Scientist: Which surface of the target, a bacterial SnoaL-like domain-containing protein, does this 73-residue minibinder cover?

The target sequence is MSLSKNHNIINNNTQIPLPIKLFVDFTNASDSKSFIDLFTEDAYLEDWGRTYLGREGASSWNQTDNIGQNSHFEIKSFKTNNQPDSYVLTVKVSGNGYNGTGDIAFTLKGNQIASMVIS

The starting binder is SLSPRERRDEEIKEEVLAELRKAKNDAEAAQIVESLIEYAKQNPPESEEDIHTIKRVIAKYMREAAAREAAAQ

Structure prediction before any mutation:
């Protein structure tokens, strides 16, 4: 693999921010360690009113509700909100836990996920 | 000694970090990250396992960069 030979500028289009793309990719690859790296140290996660705090909370949610349930995400749509660094991803989820289509609201801090809310 | 997969992963890590070291600031690093991901997707001879390793190295880089920024404040 030679990464140095291609410096094409990719992004002049609206795209899903990299941490959100990797959230999906690492879930689908069952890569829990890399999944956790996507969150800020003090991240706020909420799933139908249950709260999970920090990377420890993200790890717990991932184990009980996400990779630990063999979740697979298919991206259905993506939009920005009226607030900076705020996004909504619509995914179809399959696996041993939740199965269905729903929205995930993200906020970012730099290149990391600062909050994730499923309602 | 490293397995063939582990040796390939280290080779990828070295290449990814070498590209990221070319960045003069965070904005340039972000452009390099997007270019690395897109290049890997558009060049099918790369295995899915190699592409995954690239993503893993980038995620860890972003976490470490955020930690350095927080420590500097």
């Amino acid at each position: 693999m030679s990464l140095s030979k291609n410096h094409n500028i990719i992004n002049n289009n609206t795209q899903i921010p990299l941490p959100i793309k990797l959230f999906v990719d690492f879930t689908n690859a069952s890569d829990s360690k890399s999944f956790i790296d996507l969150f800020t140290e003090d991240a706020y996660l909420e799933d139908w009113g249950r709260t999970y705090l920090g990377r420890e909370g993200a790890s717990s949610w991932n184990q009980t509700d996400n990779i630990g349930q063999n979740s697979h995400f298919e991206i259905k749509s993506f939009k920005t909100n009226n607030q900076p660094d705020s996004y909504v991803l619509t995914v179809k989820v399959s696996g041993n836990g939740y199965n269905g289509t729903g929205d995930i609201a993200f906020t970012l801090k730099g290149n990391q996920i600062a909050s994730m809310v499923i309602s | 000694s490293l397995s063939p997969r582990e040796r390939r992963d280290e080779e990828i890590k070295e290449e990814v970090l070498a590209e990221l070291r070319k960045a003069k600031n965070d904005a340039e690093a972000a452009q390099i990250v997007e270019s690395l991901i897109e290049y890997a997707k558009q060049n099918p001879p790369e295995s899915e396992e190699d592409i995954h390793t690239i993503k893993r190295v980038i995620a860890k880089y972003m976490r470490e960069a955020a930690a350095r920024e927080a420590a500097a404040q």

Colleague: It covers a helical patch of leucines and a phenylalanine bordered by charged residues, plus nearby loops and the target's N-terminal stretch. All structures and binding outcomes here are computed predictions, not measurements.

Scientist: In the binder, R8 grazes target M1 and I12 rests against it. Should I expect R8Y+I12W, in helix 1, to leave binding intact or change it?

Colleague: Change it, much for the worse, in the prediction. Neither new ring holds a steady target contact, and the binder shifts, losing contacts with target L18 and K21. Added bulk may be responsible, but neither mutation can be singled out. The starting design remains the current lead.

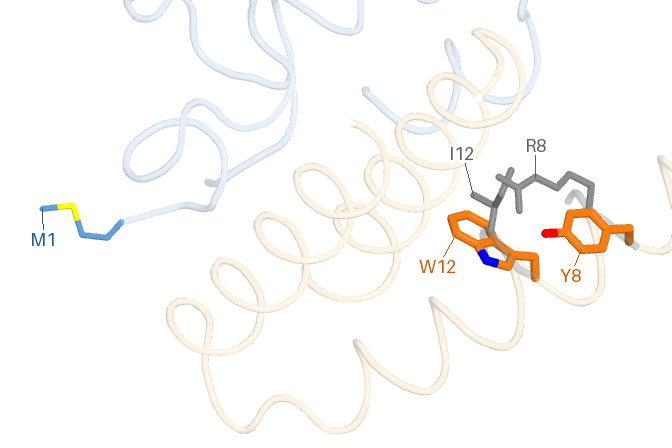
Binder R8Y+I12W is shown by target M1, with old side chains gray, new ones orange and target residues blue. Here and below, any dashes link polar atoms that lie close in one sampled model; the text counts only contacts that most of the models share.

Scientist: Binder R63, in helix 3, forms a salt bridge with target D37 and lies against target R55. True or false: R8S+R63D would boost predicted affinity.

Colleague: False; predicted affinity falls sharply, and the binder has no reliable placement. Putting a negative charge beside D37 plausibly turns attraction into repulsion, although R8S may contribute.

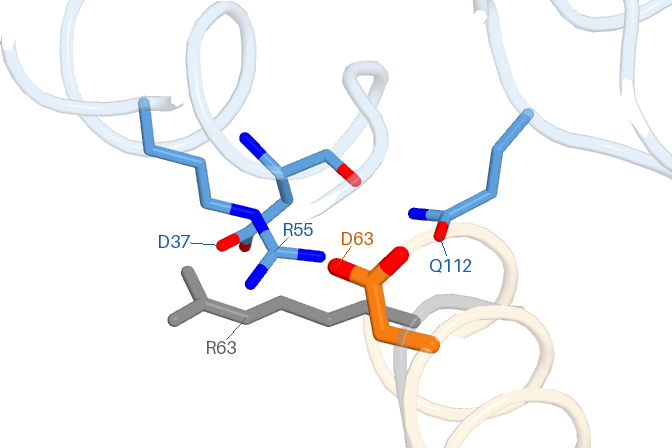
Binder R63D is overlaid on the current lead's pose, near target D37, R55 and Q112.

Scientist: Binder K60, in helix 3, sits near another positive charge, target K33. In what direction, if any, would K60D move binding?

Colleague: Downward, the prediction says. The aspartate lies near target D37, so it probably trades one repulsion for another. Reversing a charge means reckoning with every charged neighbor.

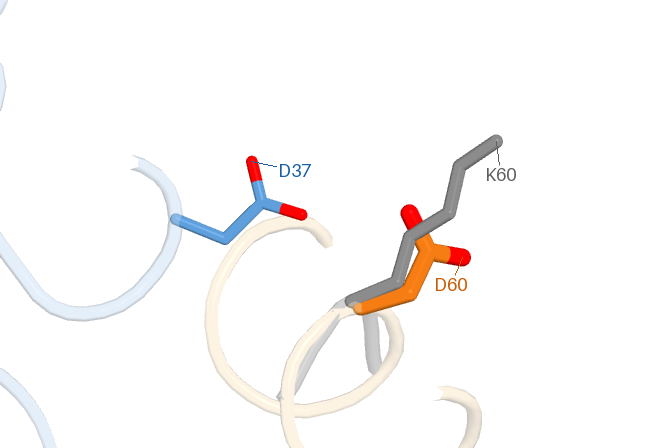
Binder K60D is shown with target D37.

Scientist: Binder K55, in helix 3, lies against target L22, D25 and F26 and pairs with D25, as R63 does with D37. Would K55T+R63T leave binding intact?

Colleague: No, predicted binding is far worse, and this candidate has no dependable docking position. Threonine is short and neutral, so it presumably replaces neither the salt bridges nor the packing of those long side chains.

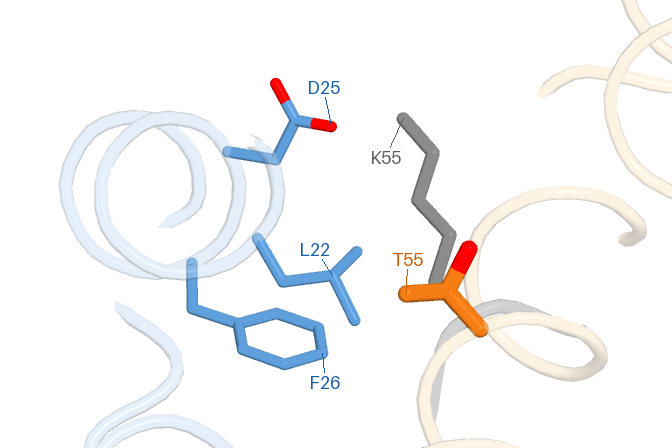
Binder K55T is overlaid on the current lead's pose, near target L22, D25 and F26.

Scientist: In binder helix 1, R8 brushes target M1, while E19 brushes target L3, S4 and H7. True or false: R8M+E19A would raise predicted affinity.

Colleague: False; computed affinity goes down. Neither replacement keeps a steady contact, and the binder shifts. Those light contacts, or the charges themselves, may help position it.

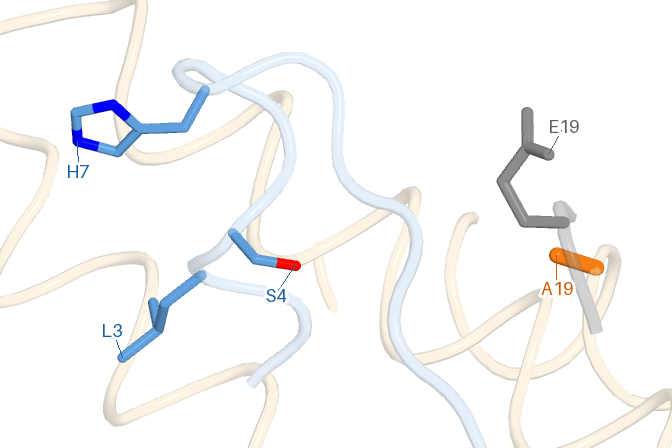
Binder E19A is shown with target L3, S4 and H7.

Scientist: Binder A29, in helix 2, has no consistent target contact. Which way, if any, would A29L move binding?

Colleague: Upward, as modelled, so this candidate becomes the current lead. The leucine just reaches target N111, and binder D26 gains a hydrogen bond to that residue. The larger side chain may help settle this end of the helix against the target loop.

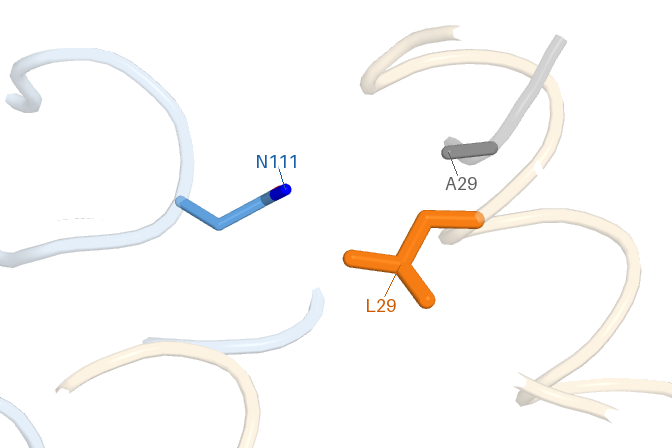
Binder A29L is shown with target N111.

Scientist: Binder E34, in helix 2, forms a salt bridge with target K21, and M62, in helix 3, touches target L18 and N111. Should I expect E34D+M62F to change binding?

Colleague: Expect it to stay about level, so neither is kept. The shorter aspartate leaves K21 for target N11, while phenylalanine keeps methionine's partners. Elsewhere the binder gains packing on target M1 but loses contacts with N111 and Q112, so the changes may cancel.

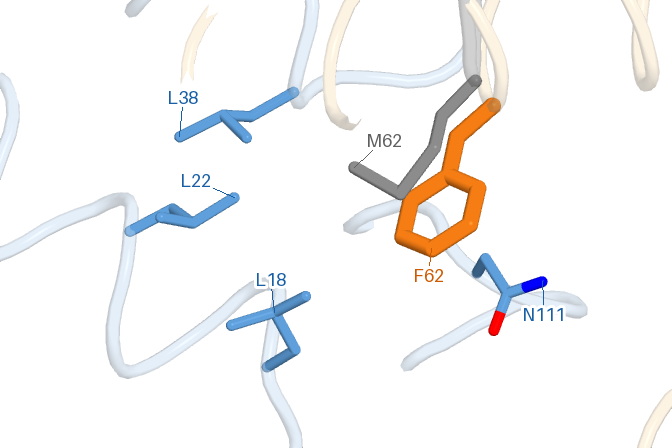
Binder M62F is shown with target L18, L22, L38 and N111.

Scientist: Binder S35, in helix 2, now hydrogen-bonds to the backbone of target N6, and K55 still spans target L22, D25 and F26. True or false: S35N+K55L would boost predicted affinity.

Colleague: False; predicted affinity drops steeply. Asparagine finds no steady partner, and leucine retains only F26. Binder D26 also loses target N111, and binder H52 loses F26. The missing D25 salt bridge is a likely cause, since leucine offers hydrophobic surface without charge, but S35N could share the blame.

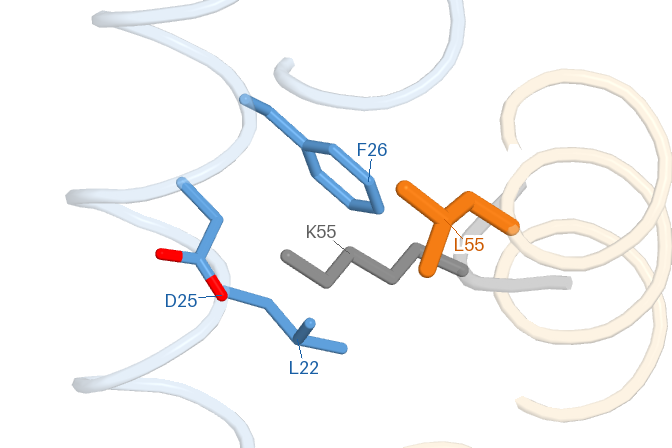
Binder K55L is shown with target L22, D25 and F26.

Scientist: Binder E34 and R63 pair with target K21 and D37, respectively. In what direction, if any, would E34Q+R63H move binding?

Colleague: Downward, by prediction. Glutamine only skims target T14 and K21. Histidine still touches target D37 and R55 and hydrogen-bonds to R55, but both salt bridges disappear, along with contacts elsewhere to target N111 and Q112. Largely neutral polar groups seem a poor substitute for this pair of charges.

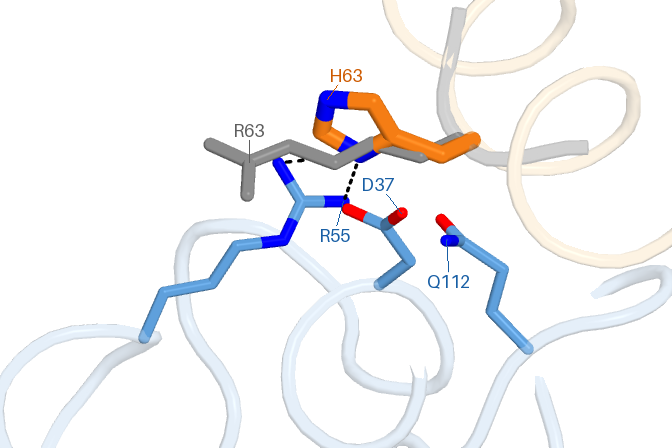
Binder R63H is shown with target D37, R55 and Q112.

Scientist: Binder L36, in helix 2, rests on target L3, while loop residue E46 has no steady contact in the current lead. Would L36I+E46Y leave binding intact or change it?

Colleague: Change it for the better, as computed, and both join A29L in the current lead. Neither new residue consistently touches the target, and binder D26 loses its hold on target N111, so the contacts don't explain the gain.

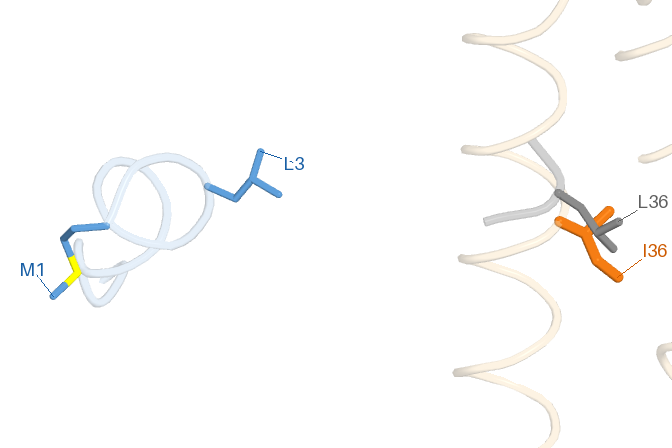
Binder L36I is shown with target M1 and L3.

Scientist: Binder V33, in helix 2, sits against target L18, and loop residue P45 has no stable partner on the target. True or false: V33A+P45F would increase predicted affinity.

Colleague: True, predicted affinity goes up, and both enter the current lead. Alanine only grazes L18, and phenylalanine makes no lasting contact. Alanine generally suits a helix better than valine, and replacing proline frees a loop's backbone, so the benefit might lie within the binder's fold. Either mutation could be responsible.

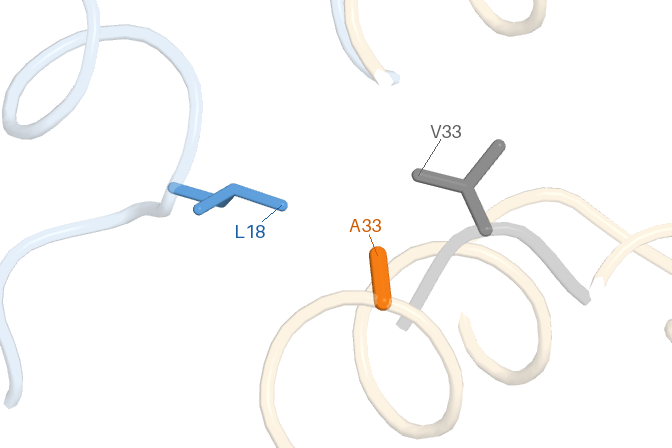
Binder V33A is shown with target L18.

Scientist: Binder D26, in helix 2, now touches target G110 and makes a backbone hydrogen bond to N111. Binder H52, in helix 3, touches target F26 and hydrogen-bonds to D31. Where would D26Q+H52N move binding?

Colleague: Nowhere much; predicted binding stays put, as does the current lead. Glutamine keeps the backbone bond and adds another hydrogen bond to N111, while asparagine loses histidine's contacts. That extra bond and new packing on target N6 and H7 may offset the loss.

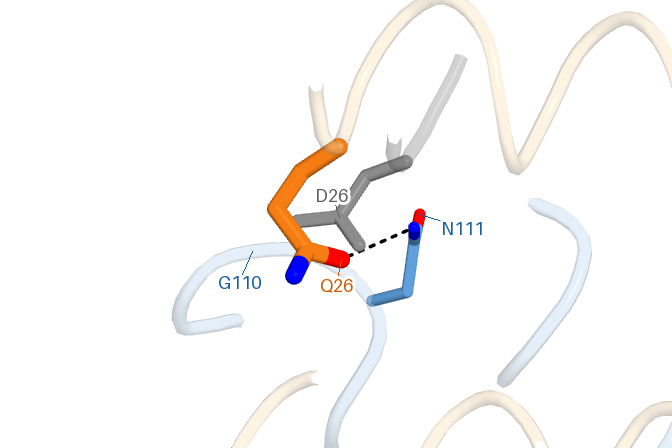
Binder D26Q is shown with target G110 and N111.

Scientist: Binder E19 now rests on target L3, and A30, in helix 2, skims target L18 and N111. Should I expect E19F+A30N to leave binding intact or change it?

Colleague: Leave it about intact, as modelled, and neither is kept. Phenylalanine loses L3, while asparagine skims the same pair. Binder I37 gains packing on target L18 as A66 loses target Q112, perhaps an even exchange.

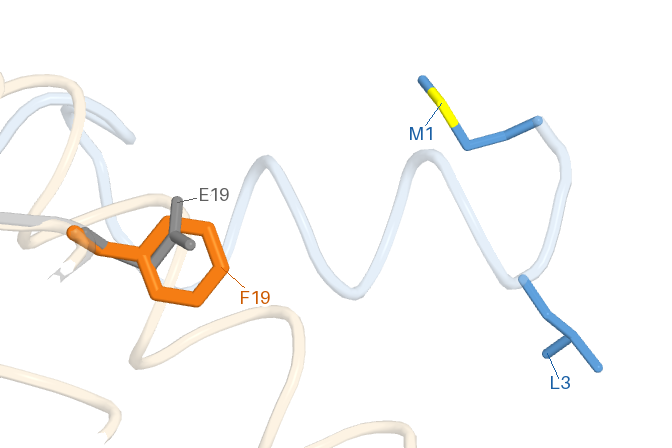
Binder E19F is shown with target M1 and L3.

Scientist: In binder helix 2, Q31 has no steady contact and A33 grazes target L18. True or false: Q31E+A33G would boost predicted affinity.

Colleague: False; computed affinity stays about level, and the current lead stands. Glutamate brushes target I10, glycine still grazes L18, and binder Y39 gains contact with target N6. The mutated positions probably touch too lightly for these changes to matter much.

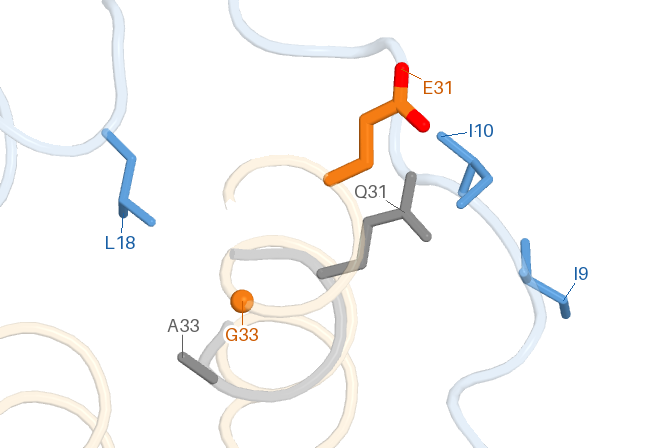
Binder Q31E+A33G is shown with target I9, I10 and L18.

Scientist: Binder K24, in a loop, has no regular target contact, and I37, in helix 2, just reaches target L18. In what direction, if any, would K24Q+I37V move binding?

Colleague: In no clear direction, according to the prediction, so neither carries forward. Neither replacement holds a target contact. Trimming isoleucine by one carbon apparently costs little when its contact is already marginal.

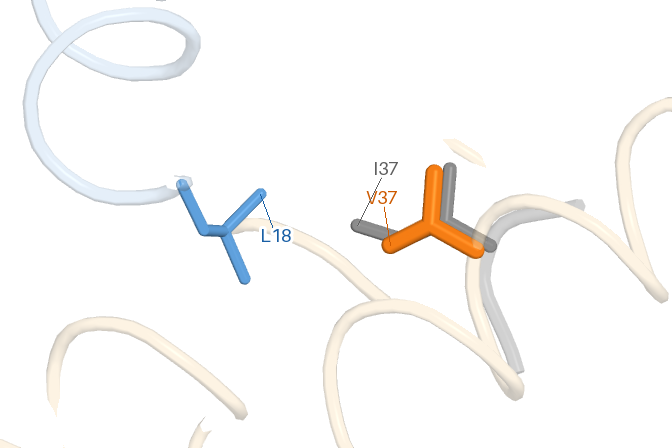
Binder I37V is shown with target L18.

Scientist: In the current lead, binder M62 lies against target N111. Would M62F alone leave binding intact or change it?

Colleague: Predicted binding is about unchanged, so methionine stays. The ring keeps N111 and adds target L18, which binder I37 also settles against. The position seems to accept either hydrophobic side chain, with no evident reward for the extra packing.

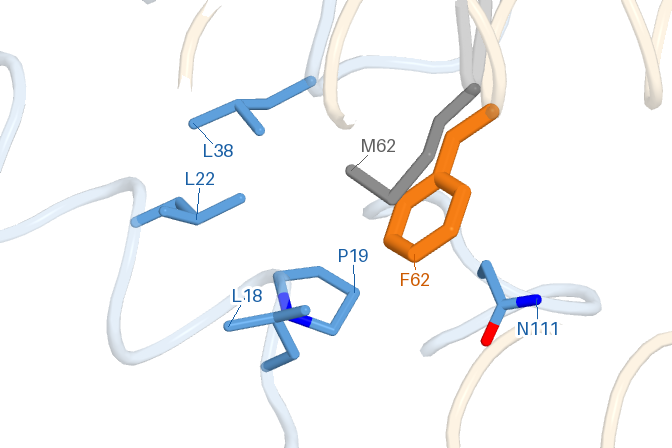
Binder M62F is shown with target L18, P19, L22, L38 and N111.

Scientist: Which candidate ranks best overall?

Colleague: The one carrying A29L+V33A+L36I+P45F+E46Y. It is predicted to bind far better than the start, with a confidently modelled interface in which binder I36 does touch target L3.

Its sequence is SLSPRERRDEEIKEEVLAELRKAKNDAELAQIAESIIEYAKQNPFYSEEDIHTIKRVIAKYMREAAAREAAAQ

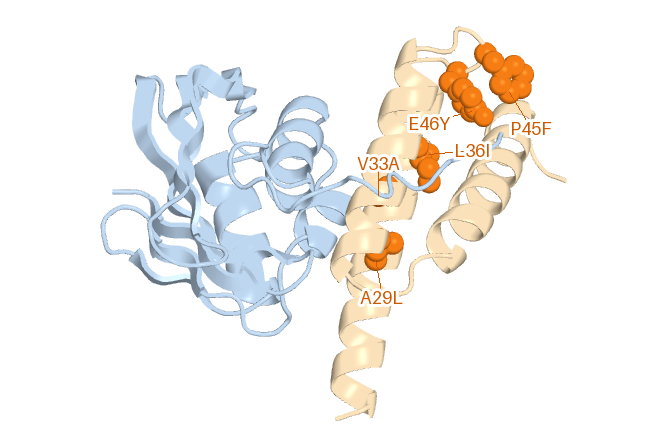
The final complex shows the target in pale blue and the binder in pale orange, with side chains that differ from the start as orange spheres.

Scientist: So what does this target want from a binder?

Colleague: The predictions favor long, positive side chains on binder helix 3: K55 to pair with target D25 while covering L22 and F26, and R63 to pair with target D37. Every candidate replacing either fares worse, though each includes a second mutation. Around them, binder H52 and A59 cover target F26, and A66 meets Q112. Binder E34 pairs with target K21, although it and H52 appear replaceable when other contacts compensate.

At the edges, the predictions favor leucine over alanine at binder position 29, near where D26 meets target N111, and accept methionine or phenylalanine at 62. Binder E19, I36 and Y39 cover the target's N-terminus. L36I+E46Y and V33A+P45F are favored as pairs, for reasons the contacts leave open.

They argue against aspartate near target D37, against short or neutral replacements at binder positions 55 and 63, and against R8Y+I12W or R8M+E19A in helix 1, where even lightly touching residues may help hold the binder in place.